The binder covered a surface of fructose-6-phosphate aldolase from Bacteroidota built mainly of β-strands and their adjoining loops, with a little helix. The target sequence may represent only one domain of the enzyme.

Target: MYFLKTKGTDEISDYVQLRDDQFVLIAHFKTKYPEQIIKKLKLEKYESQLIRLIQEVPFGLLYKL

Starting nanobody: ELQLVESGGGLVQAGGSLTVSCAASGDLSRYIITGWSRQAPGKERELVAEIINGGIIIYADTVKGRFTISRDNAKNTLYLQMNSLKPEDTAMYYCAAAHYRRPGIIEQHWGQGTQVTVSG

Structure prediction before any mutation:
């Protein structure tokens, strides 16, 4: 699974992109308050890892989980 | 259902330029992400460039400064201008568009791809 964090502008929020191993987009959500959307997308088993990646991975860096 | 058709691929010498196009059957401006990915033989598909919601553009590090993504909303067409091409840019290039089908549910459409081959 791939993780990408994108930096917003004054009018656009910062976002997370998650893609599967075939690079299909499986999730696109704001970096703020991610816990509720992670649960809604049934990604709870990745929750602690995703929260850590949101905090630690630079914007624009494609990261493989 | 959105249809995406890539064109403009071909054989080009290293150092050359090529533009590939993606014609859409619908309004691309409604899509949260439109972009290009590529897959070389024996490799995983990789992101090349994307236009994200409201006009944020990202490039893979391997193409930054050489490739330019653009979109013509009047023509519903996505472009990739490729300059300073290298043999390692040889791949099938795929157009993609993604949108929310429902809150929290993403639907992604792919084209069939256009082959770019860089010799030399």
């Amino acid at each position: 699974m791939y993780f990408l964090k994108t930096k917003g502008t004054d009018e656009i929020s910062d976002y997370v992109q998650l893609r599967d191993d075939q690079f299909v987009l499986i999730a696109h959500f704001k970096t703020k308050y991610p816990e509720q959307i992670i649960k809604k997308l049934k990604l709870e088993k990745y929750e602690s890892q995703l929260i850590r990646l949101i905090q630690e991975v630079p914007f624009g860096l494609l990261y493989k989980l | 259902e959105l249809q995406l058709v890539e064109s403009g691929g071909g054989l080009v010498q290293a150092g050359g330029s090529l533009t590939v196009s993606c014609a859409a059957s619908g309004d691309l401006s409604r899509y949260i992400i439109t972009g290009w990915s590529r897959q070389a033989p024996g490799k995983e598909r990789e992101l090349v460039a994307e236009i994200i919601n409201g006009g944020i553009i990202i490039y893979a590090d391997t193409v930054k400064g050489r490739f330019t993504i653009s979109r013509d909303n009047a023509k519903n067409t996505l472009y990739l201008q490729m300059n300073s091409l290298k043999p390692e840019d040889t791949a099938m290039y795929y157009c993609a568009a993604a949108h929310y089908r429902r809150p929290g549910i993403i639907e992604q459409h792919w084209g069939q791809g256009t082959q770019v081959t860089v010799s030399g």

Residues are numbered sequentially along each chain, not by an antibody scheme. Nothing was tested at the bench: all structures and effects on binding were model predictions. Each candidate carried edits to the nanobody and was compared with the baseline, the best design up to that point.

## Candidate 1: positions 52 and 108

Changing Ile52 to Tyr in CDR2 and Gln108 to Met in CDR3 was predicted to destabilize the complex. Neither this candidate nor the start could be placed reliably on the target, so contacts offered no explanation.

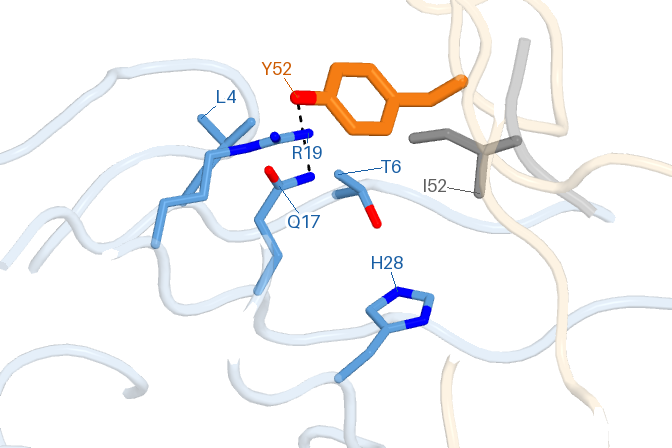
Ile52 to Tyr, with the old side chain gray, the new one orange, and target Leu4, Thr6, Gln17, Arg19 and His28 blue. In every panel, a dashed line is a polar contact in that particular model; the discussion ignores those that don't recur across predictions.

## Candidate 2: positions 32 and 106

With Ile32 to Val in CDR1 and Ile106 to Pro in CDR3, predicted affinity rose. The nanobody now had a credible placement, with Pro106 against target Leu25, Ile26 and Ala27, and Val32 grazing target His28. Proline may have steadied the loop beside that strand, though neither edit was tested alone. Both entered the baseline.

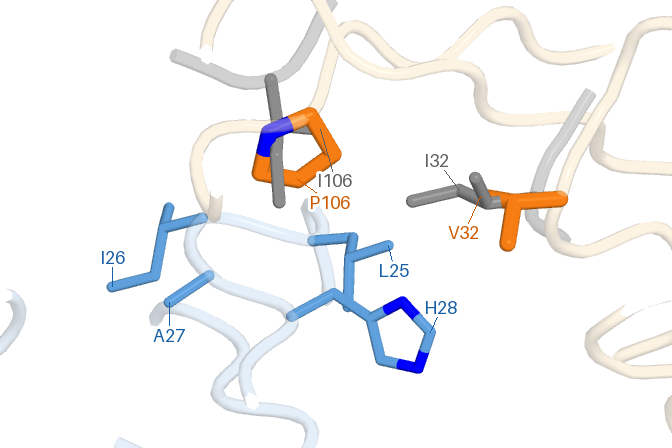
Ile106 to Pro and Ile32 to Val beside target Leu25 through His28.

## Candidate 3: positions 33 and 52

Ile33 to Tyr in CDR1, paired with Ile52 to Ser, made predicted affinity fall sharply. Ile33 had rested against target Gln17 and His28, and Ile52 against target Thr6. The candidate had no dependable placement; the ring may have crowded one site while serine underfilled the other.

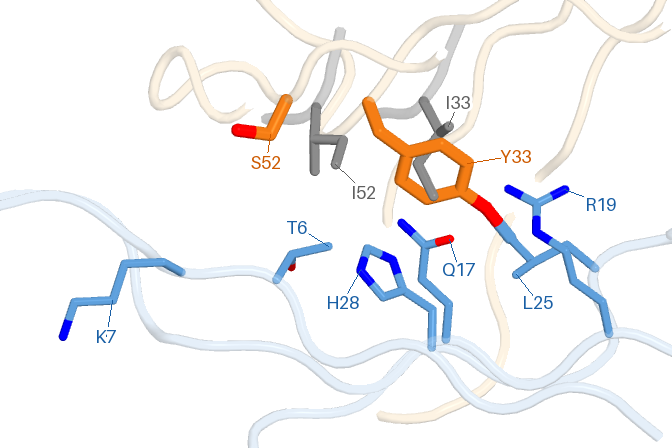
Ile33 to Tyr and Ile52 to Ser near target Thr6, Gln17 and His28.

## Candidate 4: positions 33 and 53

Ile33 to Glu and, in CDR2, Asn53 to Gly were predicted to destabilize the complex severely. The binding geometry became uncertain. Glutamate plausibly put a charge where close packing mattered, while glycine removed the side chain that had met target Ile12.

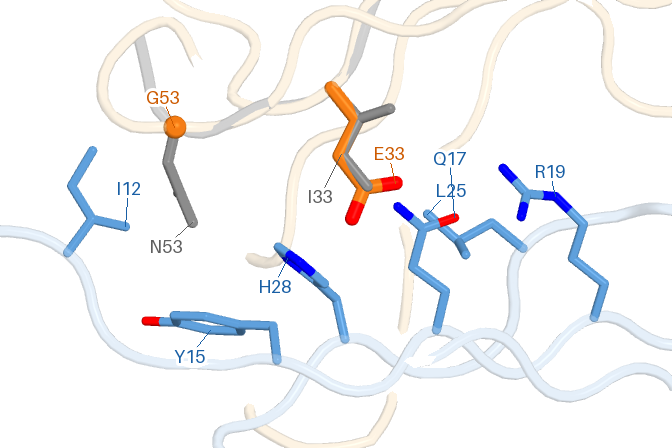
Ile33 to Glu and Asn53 to Gly, overlaid on the baseline pose, near target Ile12, Gln17 and His28.

## Candidate 5: positions 53 and 106

After Asn53 to Tyr and Pro106 to Tyr, predicted affinity fell steeply. Compact side chains had lain against target Ile12 and the Leu25 to Ala27 stretch, respectively. Either ring might have been too bulky, but no reliable structure emerged to show it.

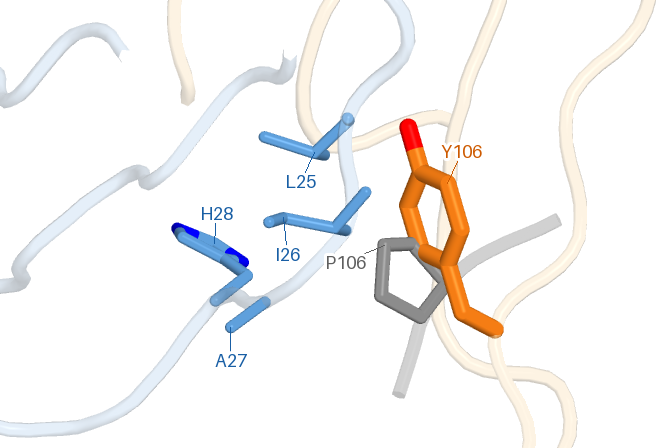
Pro106 to Tyr beside target Leu25 through His28.

## Candidate 6: positions 100 and 106

The CDR3 edits Tyr100 to Phe and Pro106 to Leu were predicted to destabilize the complex greatly, and left its arrangement unresolved. Tyr100 had leaned on target His28 and hydrogen-bonded to it. Phenylalanine keeps the ring but lacks the hydroxyl, suggesting a lost polar contact, although replacing proline could also have loosened the loop.

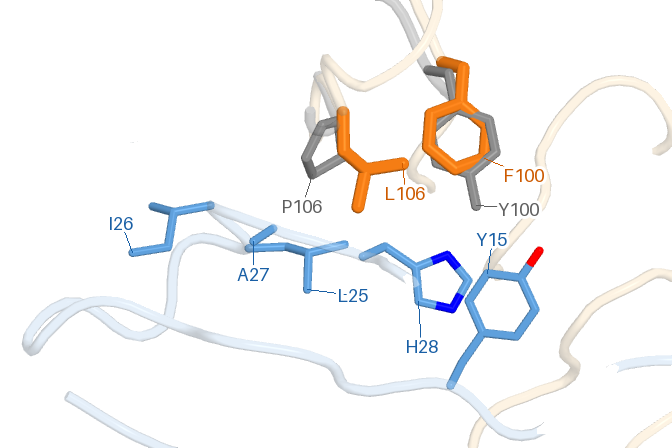
Pro106 to Leu and Tyr100 to Phe, overlaid on the baseline pose, near target Tyr15 and Leu25 through His28.

## Candidate 7: positions 55 and 58

In CDR2, Gly55 to Val and Ile58 to Val were predicted to stabilize the complex. Gly55 had made no lasting contact, whereas Val55 brushed target Ile12. Ile58 had sat against target Thr6, and the shorter valine only skimmed target Leu4, Thr6 and Gly60. Such light contacts did not clearly explain the gain. Both valines were carried forward.

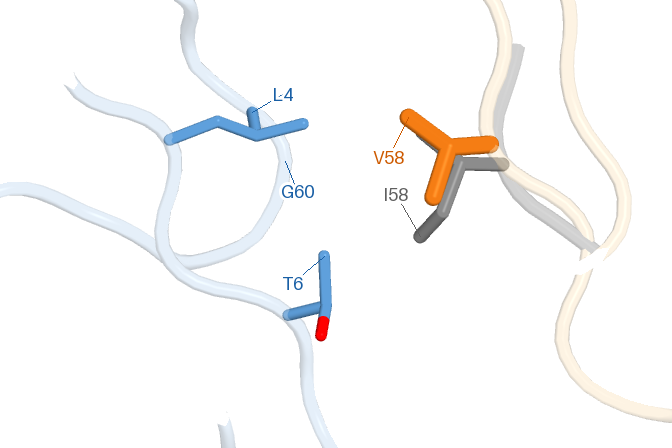
Ile58 to Val near target Leu4, Thr6 and Gly60.

## Candidate 8: positions 32 and 50

Val32 to Lys, together with Glu50 to Ile in CDR2, brought a large fall in predicted affinity and no trustworthy placement. Glu50 had formed a hydrogen bond to target Gln17 and a salt bridge with target Arg19, neither of which an isoleucine side chain can supply. Lysine also added length and charge near target His28, so the cause remained ambiguous.

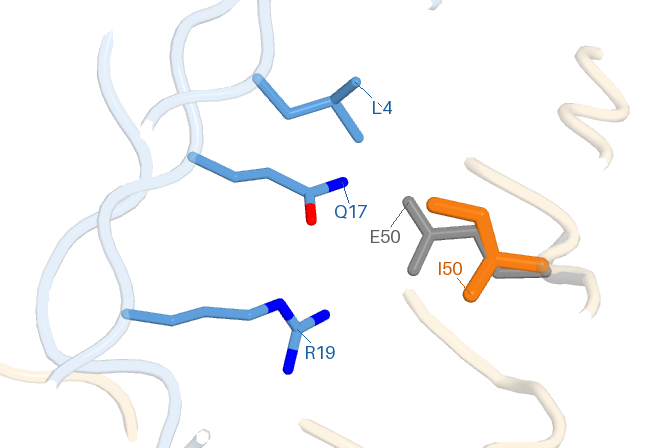
Glu50 to Ile, overlaid on the baseline pose, near target Leu4, Gln17 and Arg19.

## Candidate 9: positions 56 and 58

Ile56 to Trp and Val58 to Asn, both in CDR2, were predicted to destabilize the complex markedly. Ile56 had nestled against Gly8 and Ile12 in a target loop. The new contacts could not be assigned, but tryptophan may have been too large there, and asparagine too polar near target Leu4.

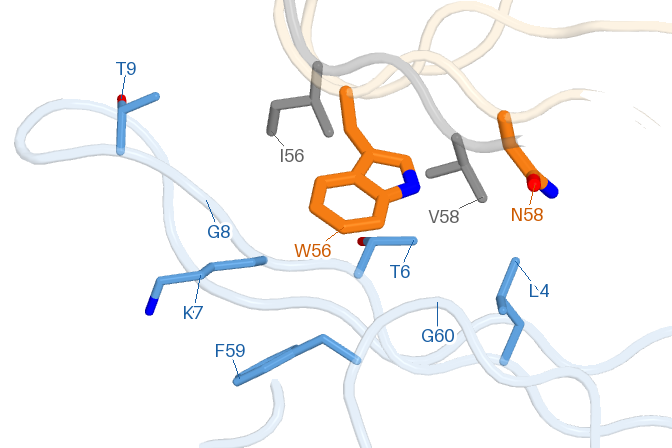
Ile56 to Trp and Val58 to Asn near target Leu4, Thr6, Gly8 and Gly60.

## Candidate 10: positions 56 and 100

When Ile56 to Trp came with Tyr100 to Gln, predicted affinity again fell far below the baseline, with no settled binding mode. This added to the suspicion about tryptophan, but glutamine also removed the aromatic ring that had lain against target His28.

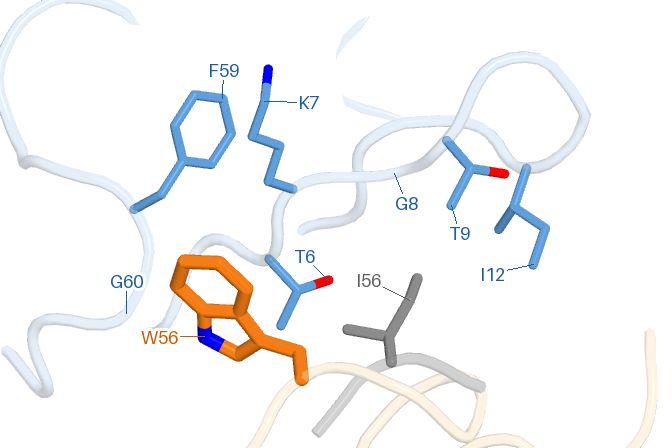
Ile56 to Trp near target Gly8, Thr9 and Ile12.

## Candidate 11: positions 55 and 100

Val55 to Asn with Tyr100 to Phe was predicted to destabilize the complex strongly, and the placement became unreliable. Because Val55 had made only glancing contact with target Ile12, losing the tyrosine hydroxyl near target His28 seemed the likelier cause. That fitted candidate 6, though neither isolated the edit.

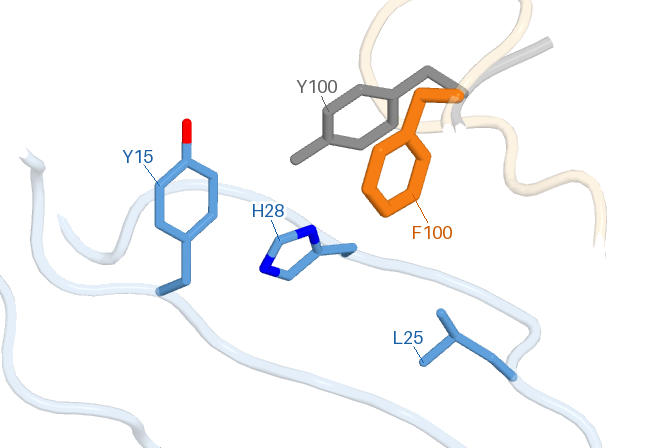
Tyr100 to Phe near target Tyr15, Leu25 and His28.

## Candidate 12: positions 103 and 106

With Pro103 to Lys and Pro106 to Met in CDR3, predicted affinity rose, and both edits joined the baseline. Lys103, like the proline before it, scarcely reached target Ile37. Met106 kept the contacts with target Leu25, Ile26 and Ala27, extended to His28, and formed a main-chain hydrogen bond with the Ile26 backbone.

Unlike proline, methionine has a backbone NH and a long, flexible side chain, which may have helped the loop settle along the strand. Elsewhere, binder Ile33 gained contact with target Leu25, and binder Gln108 and Trp110 with target Val24. Either edit could have contributed to that adjustment.

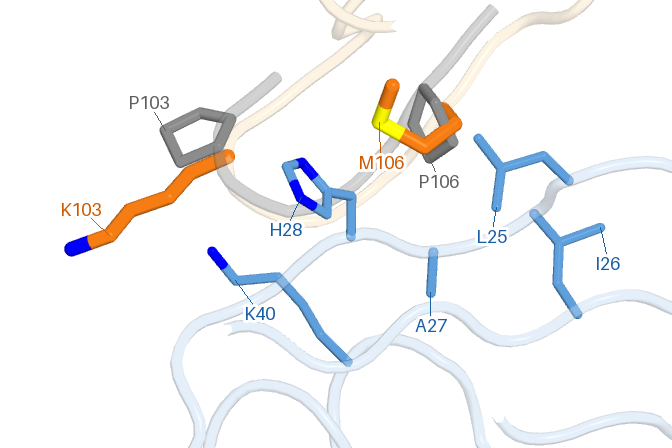
Pro106 to Met and Pro103 to Lys near target Leu25 through His28 and Lys40.

## Candidate 13: positions 32 and 56

Val32 to Thr and Ile56 to Phe produced a steep fall in predicted affinity. In the baseline, Ile56 fitted against target Gly8, Thr9 and Ile12, while Val32 only grazed target His28. No convincing geometry remained. Since threonine is close to valine in shape, the ring at 56 was the more plausible problem.

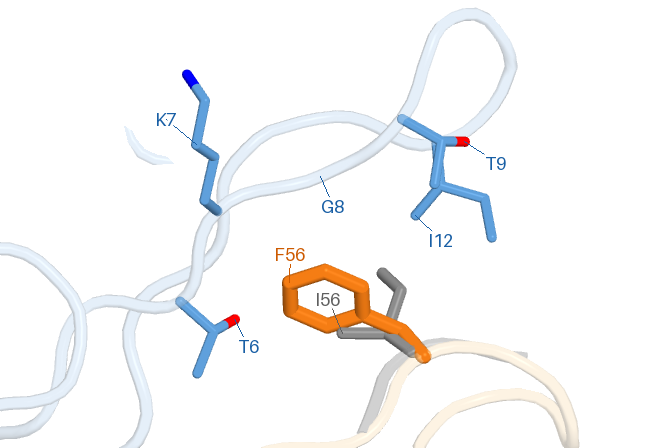
Ile56 to Phe, overlaid on the baseline pose, near target Gly8, Thr9 and Ile12.

## Candidate 14: positions 52 and 56

Combining Ile52 to Tyr with Ile56 to Asp was predicted to destabilize the complex severely, leaving its structure in doubt. The isoleucines had covered target Thr6 and the following loop. Tyrosine may have overfilled its site, and aspartate would be costly to bury without a charged partner.

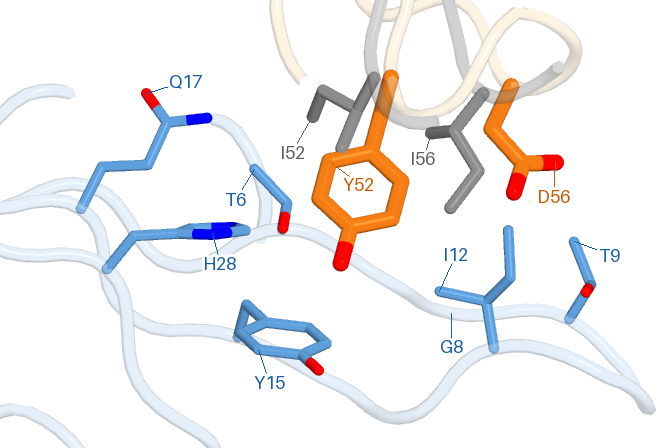
Ile56 to Asp and Ile52 to Tyr near target Thr6, Gly8, Thr9 and Ile12.

## Candidate 15: positions 50 and 52

Following Glu50 to Ile and Ile52 to Arg, predicted affinity fell sharply, and the nanobody could not be positioned with confidence. Target Arg19 lost its acidic partner, while a positive side chain replaced the nonpolar one at target Thr6. Together these probably spoiled the local charge match.

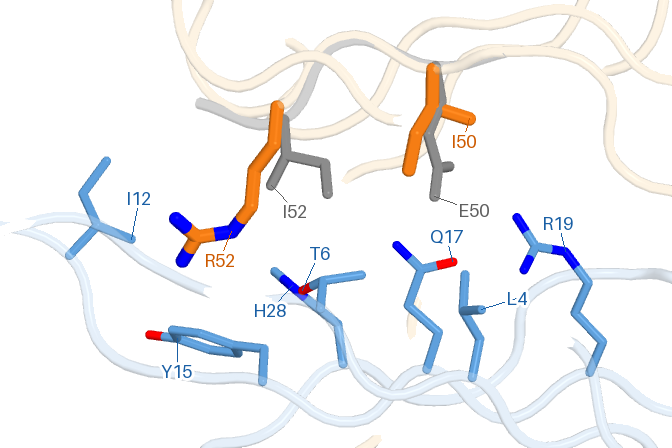
Ile52 to Arg and Glu50 to Ile, overlaid on the baseline pose, near target Thr6, Gln17 and Arg19.

## Candidate 16: positions 106 and 108

Met106 to Leu and Gln108 to Glu were predicted to destabilize the complex. Leu106 still met target Leu25, Ala27 and His28, but lost the packing and backbone hydrogen bond with Ile26. Glu108 retained glutamine's contact with target Leu25 and the hydrogen bond to its backbone, and gained a salt bridge with target Arg19 while leaving Val24.

Binder Val32 packed more firmly against target His28, and binder Tyr100 hydrogen-bonded to that residue's backbone. However, binder Gly104 lost its main-chain bond to His28, and binder Trp110 lost contact with target Val24. Weaker pairing along the strand apparently outweighed the new salt bridge.

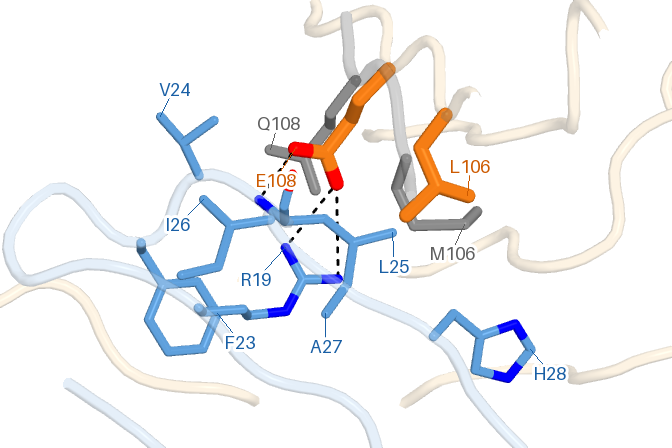
Met106 to Leu and Gln108 to Glu near target Arg19 and Phe23 through His28.

## What the predictions favored

Candidate 12 was the best overall, with predicted affinity far above the start and an interface modelled with moderate confidence. It carried Ile32 to Val, Gly55 to Val, Ile58 to Val, Pro103 to Lys and Ile106 to Met.

Final nanobody: ELQLVESGGGLVQAGGSLTVSCAASGDLSRYVITGWSRQAPGKERELVAEIINGVIIVYADTVKGRFTISRDNAKNTLYLQMNSLKPEDTAMYYCAAAHYRRKGIMEQHWGQGTQVTVSG

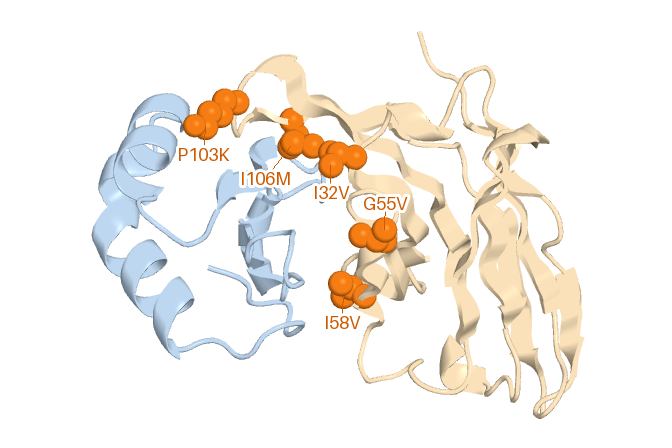
The final complex, with the target pale blue, the binder pale orange and side chains that differ from the start as orange spheres.

Because edits came in pairs, preferences at single positions remained inferences. The predictions favored a CDR3 lying along target Leu25 through His28, with backbone hydrogen bonds from Gly104 and a flexible, nonpolar Met106, a neutral Gln108, and both the ring and hydroxyl of Tyr100. They also favored an acidic Glu50 facing target Gln17 and Arg19, aliphatic side chains at binder positions 33, 52, 56 and 58, and a compact Asn53 against target Ile12.

In the unedited framework, Ser37, Arg45, Leu47 and Trp110 gathered around target Phe23, and Glu44 engaged target Tyr2 and Lys64. The predictions argued against aromatic or charged replacements at binder positions 33, 52 and 56, against removing the polar groups at 50 and 100, and against trading backbone pairing for an extra salt bridge.